# Reading a nanobody interface, mutation by mutation

A tryptophan sits on a helix of the target, a DUF433 domain-containing protein from Cyanophyceae, and a nanobody gathers several side chains around its ring. Every structure and every change in binding described here comes from computation, with none measured in the laboratory.

Target sequence: MTQYSLKLPPKLQQEAEKYATDQGITLDNLIIWAIAEKIGSLKQSLDNNNFPDIVYSRNQEGEMIPKLRGTNIQVKTLVVAVKNWQLTPQQVADEYGISEEKVNNVMAFYEQHRQEIDTAHREADLFEIATDKVLESIYNE

Starting binder sequence: QLQLVESGGGLVQAGGSMRLSCAASRNIDNYLMGWHRQAPGKQRELVAKILRGTPSYADSVKGRFTISRDNTKNTVYLQMNSLKVEDTAVYYCAAMSKDGGDFYWGQGTQVTVSS

Folding the sequences together gives this model.
């Protein structure tokens, strides 16, 4: 975790502190969530003309995650279905109840956002799996 | 939250047979179910899947492995026949939701094929 000092205009700071207190959260948490929401909004704005089917929404951890518009289906999930489960775009479309065109659009989005999609998926899965297997190895060997 | 628990792995001699089981914590009708494996030093690879009741297999196991499911028991099986040393890996049961886009992995079960 890194530290950063932020000077707020006095009225903004007072309002932010009041809202944070009213919601039962810290000012730091309010600021983190506001930054995450703004970054998600900026990413959505940059991609609107190229990928109108992709929208960003907040996950349970507060991160802005790309999803297929009008659904609860993450881009990552469709990419994994095609790449790791070796489903064709038509098979993915049939299984998820969406058009093949939308699957193809998601894969095109992935081609321009590989690091974003691969890193989030790989980092979370690998860290969780590695931690569990290290503990299991220590106790079971 | 869907939990998957594999069982049935162990040590087996080449040419032998083994059956893996994957018990799911809830109804699996709305899930794409399958088996993946990861050999030492290799990437995890798809072994078998069931899509709308139709099984599909990696070329390396076709004709030797059979995937099946028992929806009344929320269980998926992998019957492995004519096992080869190359089949040695950790085998993972996996599920993908058709509606929500989430995916789930079991903890894995070790299969070791000795020559």
């Amino acid at each position: 975790m890194t530290q950063y000092s932020l000077k707020l205009p006095p009225k903004l700071q007072q309002e932010a502190e009041k809202y944070a207190t009213d919601q039962g959260i810290t000012l730091d948490n309010l600021i983190i969530w506001a930054i995450a929401e703004k970054i998600g909004s900026l990413k959505q704005s940059l991609d609107n003309n190229n990928f109108p089917d992709i929208v960003y929404s907040r996950n349970q951890e507060g991160e802005m995650i790309p999803k297929l518009r009008g659904t609860n289906i993450q881009v990552k999930t469709l990419v994994v279905a095609v790449k790791n489960w070796q489903l064709t775009p038509q098979q993915v479309a049939d299984e998820y109840g969406i058009s093949e065109e939308k699957v193809n659009n998601v894969m095109a989005f992935y081609e321009q956002h590989r690091q974003e999609i691969d890193t989030a998926h790989r980092e979370a899965d690998l860290f969780e799996i590695a931690t569990d297997k290290v503990l299991e190895s220590i106790y079971n060997e | 939250q869907l939990q998957l628990v594999e069982s049935g792995g162990g040590l087996v001699q080449a040419g032998g047979s083994m059956r893996l089981s994957c018990a799911a914590s809830r109804n699996i009708d709305n899930y794409l179910m399958g088996w993946h494996r990861q050999a030492p030093g290799k990437q995890r690879e798809l072994v078998a899947k069931i899509l709308r009741g139709t099984p599909s297999y990696a070329d390396s196991v076709k004709g030797r492995f059979t995937i099946s499911r028992d929806n009344t028991k929320n269980t998926v099986y992998l019957q492995m026949n004519s096992l080869k040393v190359e089949d040695t890996a950790v085998y993972y049961c996996a599920a993908m939701s058709k509606d929500g886009g989430d995916f789930y992995w079991g903890q894995g079960t070790q299969v070791t094929v000795s020559s």

That tryptophan is Trp85. At the start, the binder meets it with Leu32 in CDR1, His36 and Leu46 in the framework, Lys49 in CDR2, and Ala94 and Met96 in CDR3. The site also includes the target's Lys76, Thr77, Val80, Glu95 and Tyr96. Each candidate is made from the best design so far, called the template, and compared with it.

## The loops facing target Glu95 and Thr77

Q: Sort R52F into one of three predicted bins: stronger binder, weaker binder, or no change.

A: Weaker binder, by prediction. The binder's Arg52, in CDR2, forms a salt bridge with target Glu95. Phenylalanine has no charge to offer that carboxylate, which may explain the loss, although the variant cannot be placed reliably on the target. The template keeps arginine.

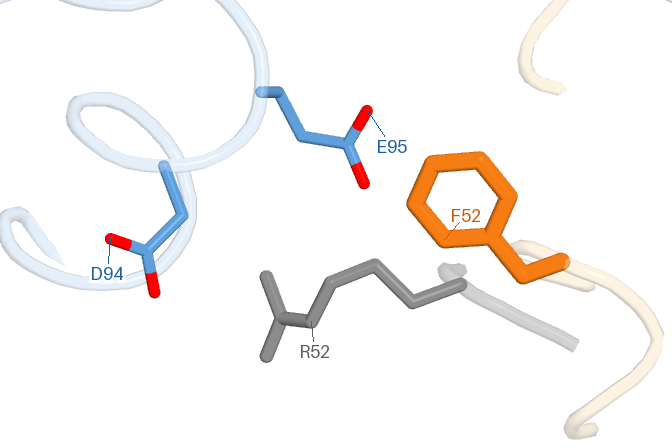
R52F beside target Asp94 and Glu95, with the old side chain in gray, the new one in orange and target residues in blue. Only one of the repeated predictions is pictured each time, with dashes for its possible hydrogen bonds; the description keeps to bonds found in a majority of the models.

Q: Evaluate A95Y with G100T: is the expected result a better binder, a worse binder, or an equivalent one?

A: A better binder is expected. In CDR3, Gly100 only grazes target Asn72 and Ile73, whereas Thr100 hydrogen-bonds through its backbone to target Thr77. Binder position 95 hardly meets target Trp85 as either alanine or tyrosine.

The binder also shifts. Its Lys49 gains a hydrogen bond to the backbone of target Gln86, its Arg52 settles against target Glu95, and its Leu51 leaves target Gln91. The backbone bond to target Tyr96 passes from binder Ser97 to Lys98. Neither mutation can be credited alone, and both enter the template.

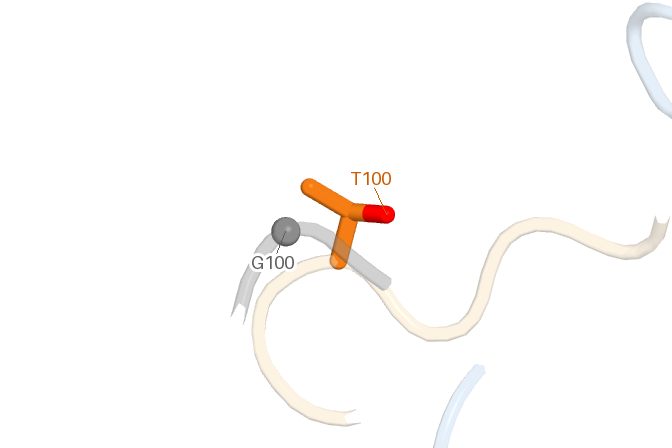
G100T, with the old binder laid onto the new pose.

## CDR1 beside target Trp85

Q: Is the G34E variant modelled as a weaker or stronger partner for the target?

A: Far weaker, the modelling suggests. Binder Gly34 lies just within reach of target Trp85, and with glutamate there, no dependable binding arrangement emerges. Glycine has no side chain, so it plausibly leaves room for the ring that a long, charged residue would take away. The mutation is dropped.

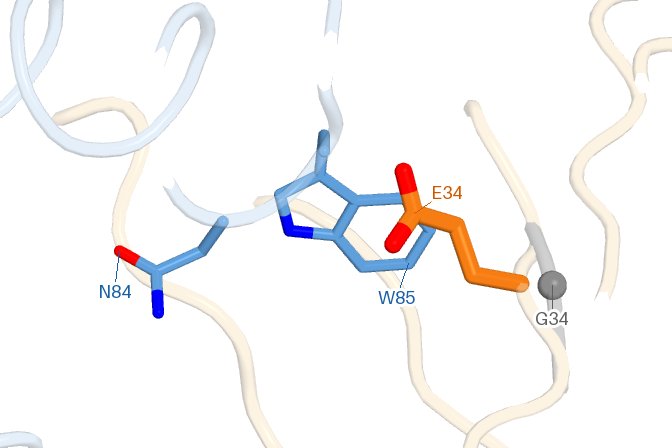
G34E laid onto the template's pose, near target Asn84 and Trp85.

## From target Glu95 across to Ala81

Q: Where does prediction put K98L: stronger binder, weaker binder, or no change?

A: Stronger binder, as predicted here. Lys98 in CDR3 makes a salt bridge with target Glu95 and a hydrogen bond to its backbone. Leucine gives these up and rests against Glu95 instead, keeping the backbone bond to target Tyr96. Binder Leu51 and Arg52 lose their packing against Glu95.

Charged groups pay to shed water, so nonpolar contact with the glutamate's carbon stem may be worth more here than a salt bridge. Leu98 joins the template.

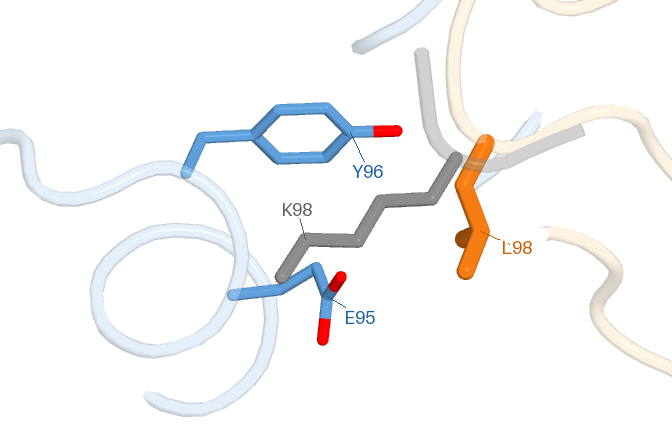
K98L with target Glu95 and Tyr96.

Q: Evaluate A94M with M96W: does it compute as better, worse, or equivalent?

A: It computes as a much worse binder. In CDR3, Ala94 lies against target Trp85, and Met96 against target Val80, Ala81 and Trp85. Both replacements are larger, and the variant's placement is uncertain. Crowding is a reasonable inference, but either mutation could be responsible. Neither is kept.

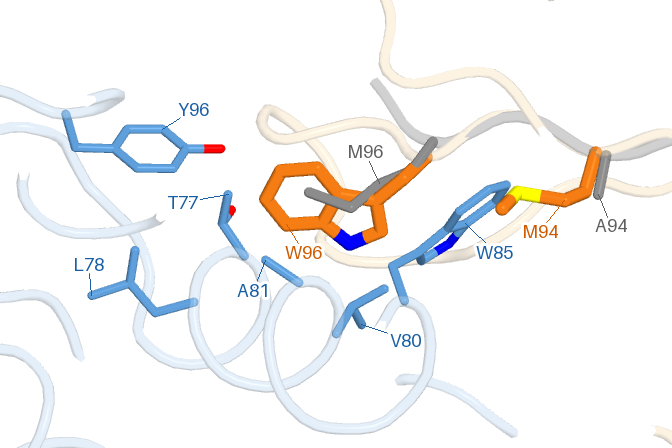
A94M and M96W laid onto the template's pose, among target residues including Val80, Ala81 and Trp85.

Q: Should the L98V variant be a weaker or stronger partner, according to prediction?

A: Much weaker, the prediction says. Binder Leu98 offers side-chain contact to target Glu95 and a backbone bond to target Tyr96, while valine yields no trustworthy complex. Unlike both lysine and leucine, valine is short and branches right next to the backbone, so it may lack reach or distort the loop. Leucine stays.

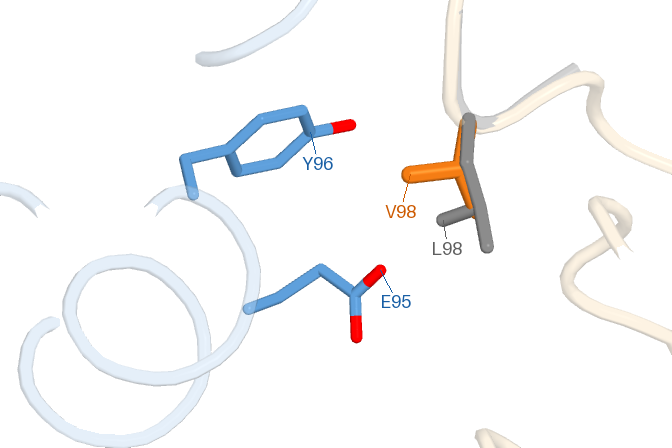
L98V laid onto the template's pose, beside target Glu95 and Tyr96.

Q: Sort L32W with M96W by expected binding: stronger, weaker, or no change.

A: Far weaker binding is expected. Binder Leu32 nestles against target Trp85 and Leu87, and binder Met96 covers target Val80, Ala81 and Trp85. With tryptophans in their places, the complex cannot be modelled with confidence. Both candidates containing M96W fare badly, which casts suspicion on its bulk, but neither isolates it. The template is unchanged.

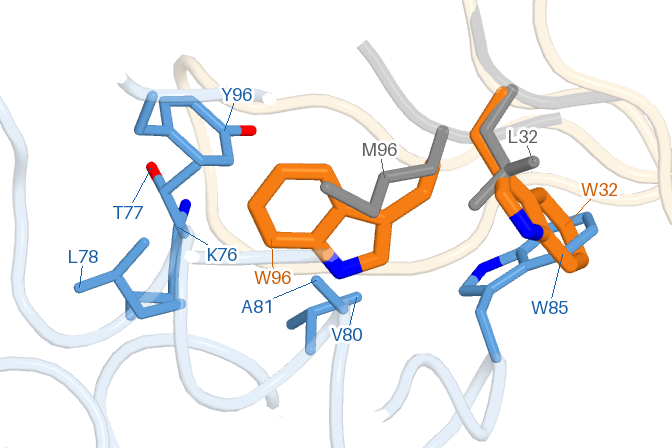
L32W and M96W laid onto the template's pose, with target residues including Val80, Ala81 and Trp85.

## Around target Thr77 and Leu87

Q: Evaluate D99S as modelled: better binder, worse binder, or equivalent?

A: About equivalent in the model. Aspartate and serine at this CDR3 position both merely brush target Thr77, so the charge seems to contribute little. The template retains Asp99.

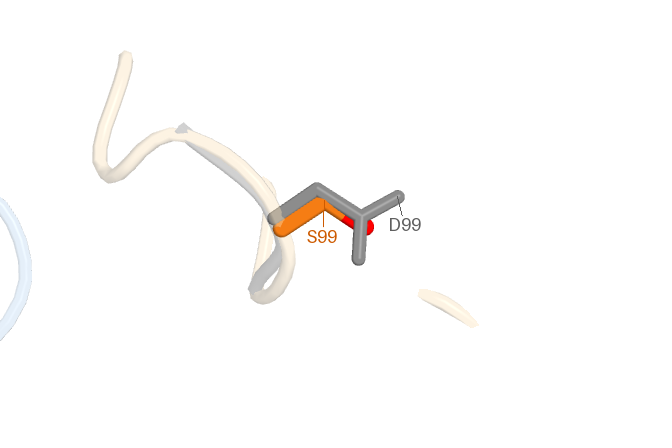
D99S, with no target residue close enough to be drawn.

Q: Is the variant with L32V and M33Y predicted to be a weaker or stronger partner?

A: Apparently neither, going by the prediction. In CDR1, the shorter Val32 keeps contact with target Trp85 but loses target Leu87. Binder position 33 scarcely reaches that tryptophan before or after. The binder moves, bringing its Leu51 against target Gln91, which may offset the loss. Neither mutation is carried forward.

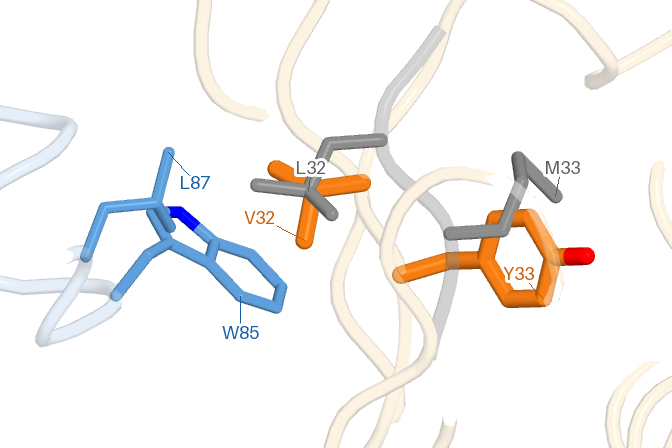
L32V and M33Y with target Trp85 and Leu87.

## The helix bearing target Val80, Asn84 and Trp85

Q: Which computed bin takes F103E: stronger binder, weaker binder, or no change?

A: Stronger binder, as computed. Phe103 in CDR3 leans on target Val80, Asn84 and Trp85. Glutamate keeps the Val80 contact, reaches target His121, and hydrogen-bonds to Asn84, Trp85 and His121.

Those target side chains all carry NH groups, which a carboxylate can pair with far better than a phenyl ring can. That probably explains the gain, and Glu103 enters the template.

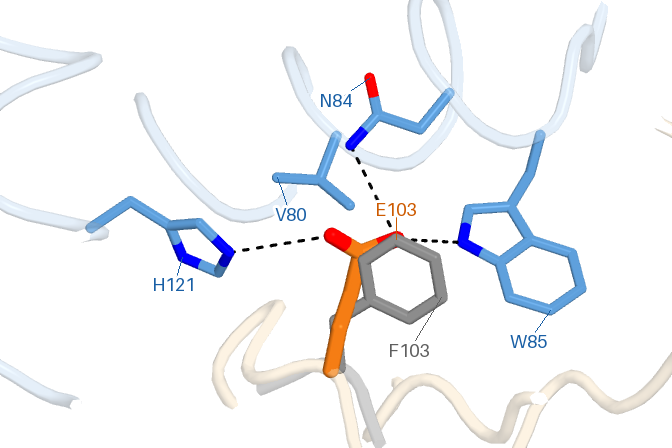
F103E among target Val80, Asn84, Trp85 and His121.

Q: Evaluate A94F: is predicted binding better, worse, or equivalent?

A: Predicted binding is far worse. Binder position 94 presses against target Trp85 as either alanine or phenylalanine, so the contacts alone do not explain the drop. The space may suit only a small residue, an inference that also fits the earlier candidate containing A94M. Alanine remains.

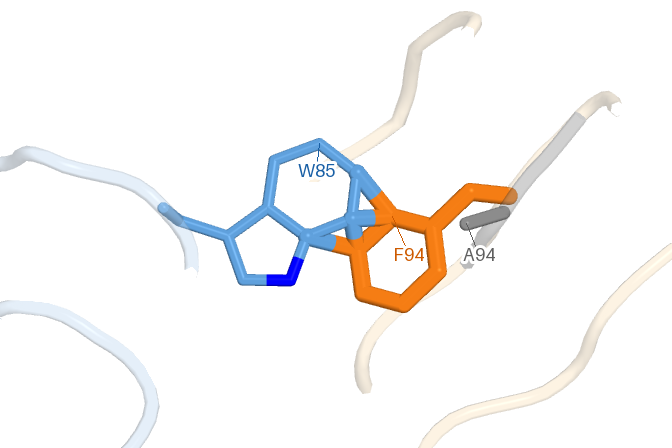
A94F beside target Trp85.

Q: Do G34R and D102G together make a weaker or stronger partner in the model?

A: A much weaker one, as modelled. Binder Gly34 skims target Trp85, while Asp102 in CDR3 forms a salt bridge with target Lys76. The variant has no convincing bound position. Added bulk near the ring, loss of the charge pair, or both could be the cause. Both mutations are set aside.

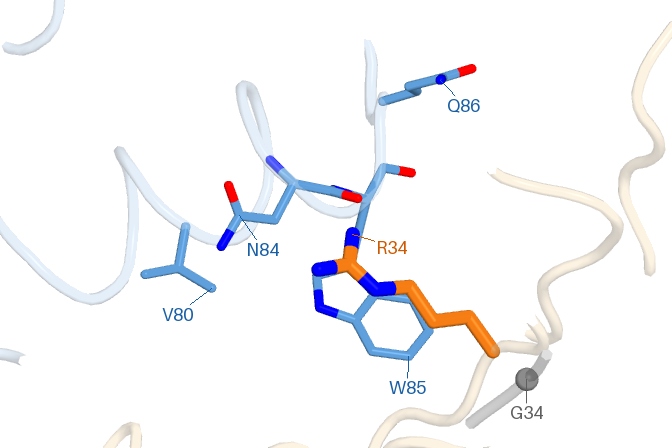
G34R laid onto the template's pose, near target Val80, Asn84, Trp85 and Gln86.

Q: Sort G34K by its predicted effect: stronger binder, weaker binder, or no change.

A: A far weaker binder is predicted. Where binder Gly34 sits at the edge of target Trp85, lysine leaves the complex without a reliable geometry. Glutamate and lysine each do great harm alone despite their opposite charges, which points to size, or the cost of burying any charge. Glycine is retained.

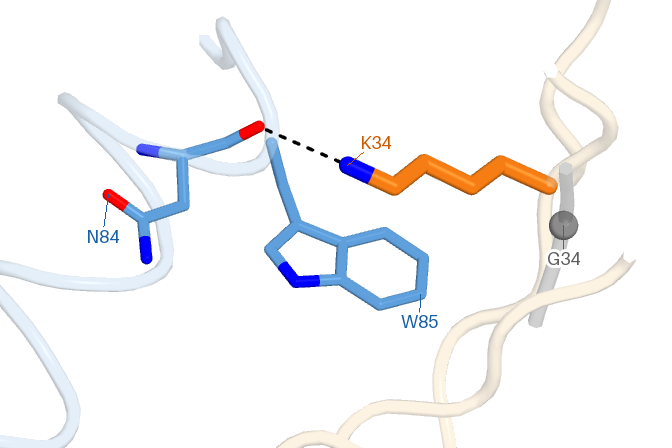
G34K beside target Asn84 and Trp85.

## CDR3 at target Thr77, CDR1 at target Trp85

Q: Evaluate G101E: should we expect a better binder, a worse binder, or an equivalent one?

A: Expect a roughly equivalent one. Binder Gly101 bonds through its backbone to target Thr77. Glutamate lies against Thr77 and hydrogen-bonds both to it and to the backbone of target Gln74. As the binder repositions, its Tyr31 meets target Glu95 and Tyr96, hydrogen-bonding to the latter.

In exchange, binder Leu98 and Thr100 lose their backbone bonds to target Tyr96 and Thr77 respectively, and binder Asp102 loses its salt bridge with target Lys76. Gains and losses appear to cancel, so Gly101 stays.

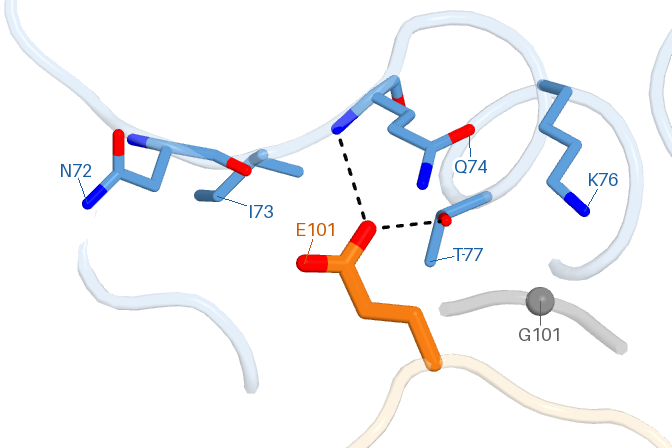
G101E with target Asn72, Ile73, Gln74, Lys76 and Thr77.

Q: Is the variant with M33Y alone computed to be a weaker or stronger partner?

A: Neither, the computation suggests. Methionine and tyrosine at this CDR1 position both make only glancing contact with target Trp85, so the side chain probably has little part in the interface. The template keeps Met33.

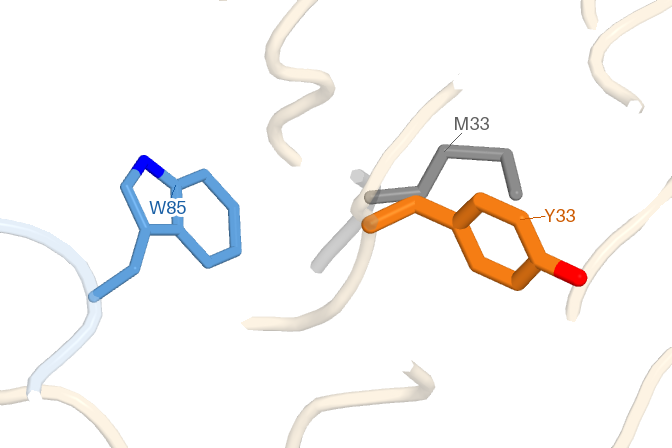
M33Y near target Trp85.

## The whole interface

The best design carries A95Y, K98L, G100T and F103E. It is predicted to bind far better than the start, and its interface is modelled with confidence.

Final binder sequence: QLQLVESGGGLVQAGGSMRLSCAASRNIDNYLMGWHRQAPGKQRELVAKILRGTPSYADSVKGRFTISRDNTKNTVYLQMNSLKVEDTAVYYCAYMSLDTGDEYWGQGTQVTVSS

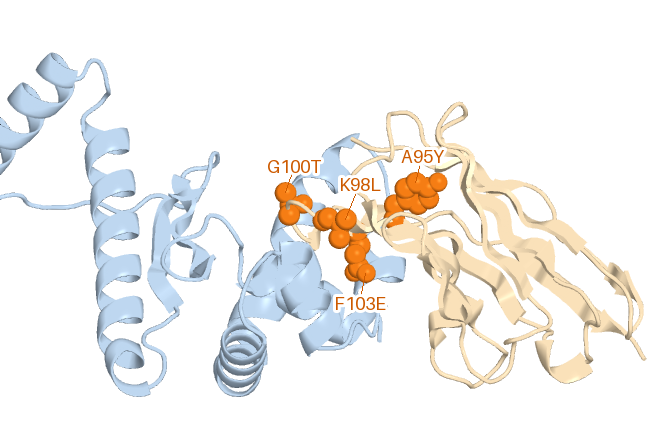
The final complex, with the target in pale blue, the binder in pale orange and side chains that differ from the start as orange spheres.

The predictions favor a close, uncrowded fit around target Trp85. Binder Leu32, Leu46 and Met96 supply medium-sized nonpolar side chains, and binder Lys49 bonds to the backbone of target Trp85 and Gln86. The binder's Gly34 and Ala94 are best left small. At binder position 103, glutamate is preferred to phenylalanine, pairing with target Asn84, Trp85 and His121.

Toward target Glu95, they favor arginine's positive charge at binder position 52 and leucine's nonpolar reach at 98. The CDR3 backbone holds target Tyr96 and Thr77, while binder Asp102 pairs with target Lys76. The binder's Tyr95 and Thr100 are supported only as a pair, and its positions 33, 99 and 101 accept the replacements tried without benefit.

In the binder, the predictions argue against long charged residues at 34, phenylalanine at 52 or 94, valine at 98 and, less certainly, tryptophan at 96.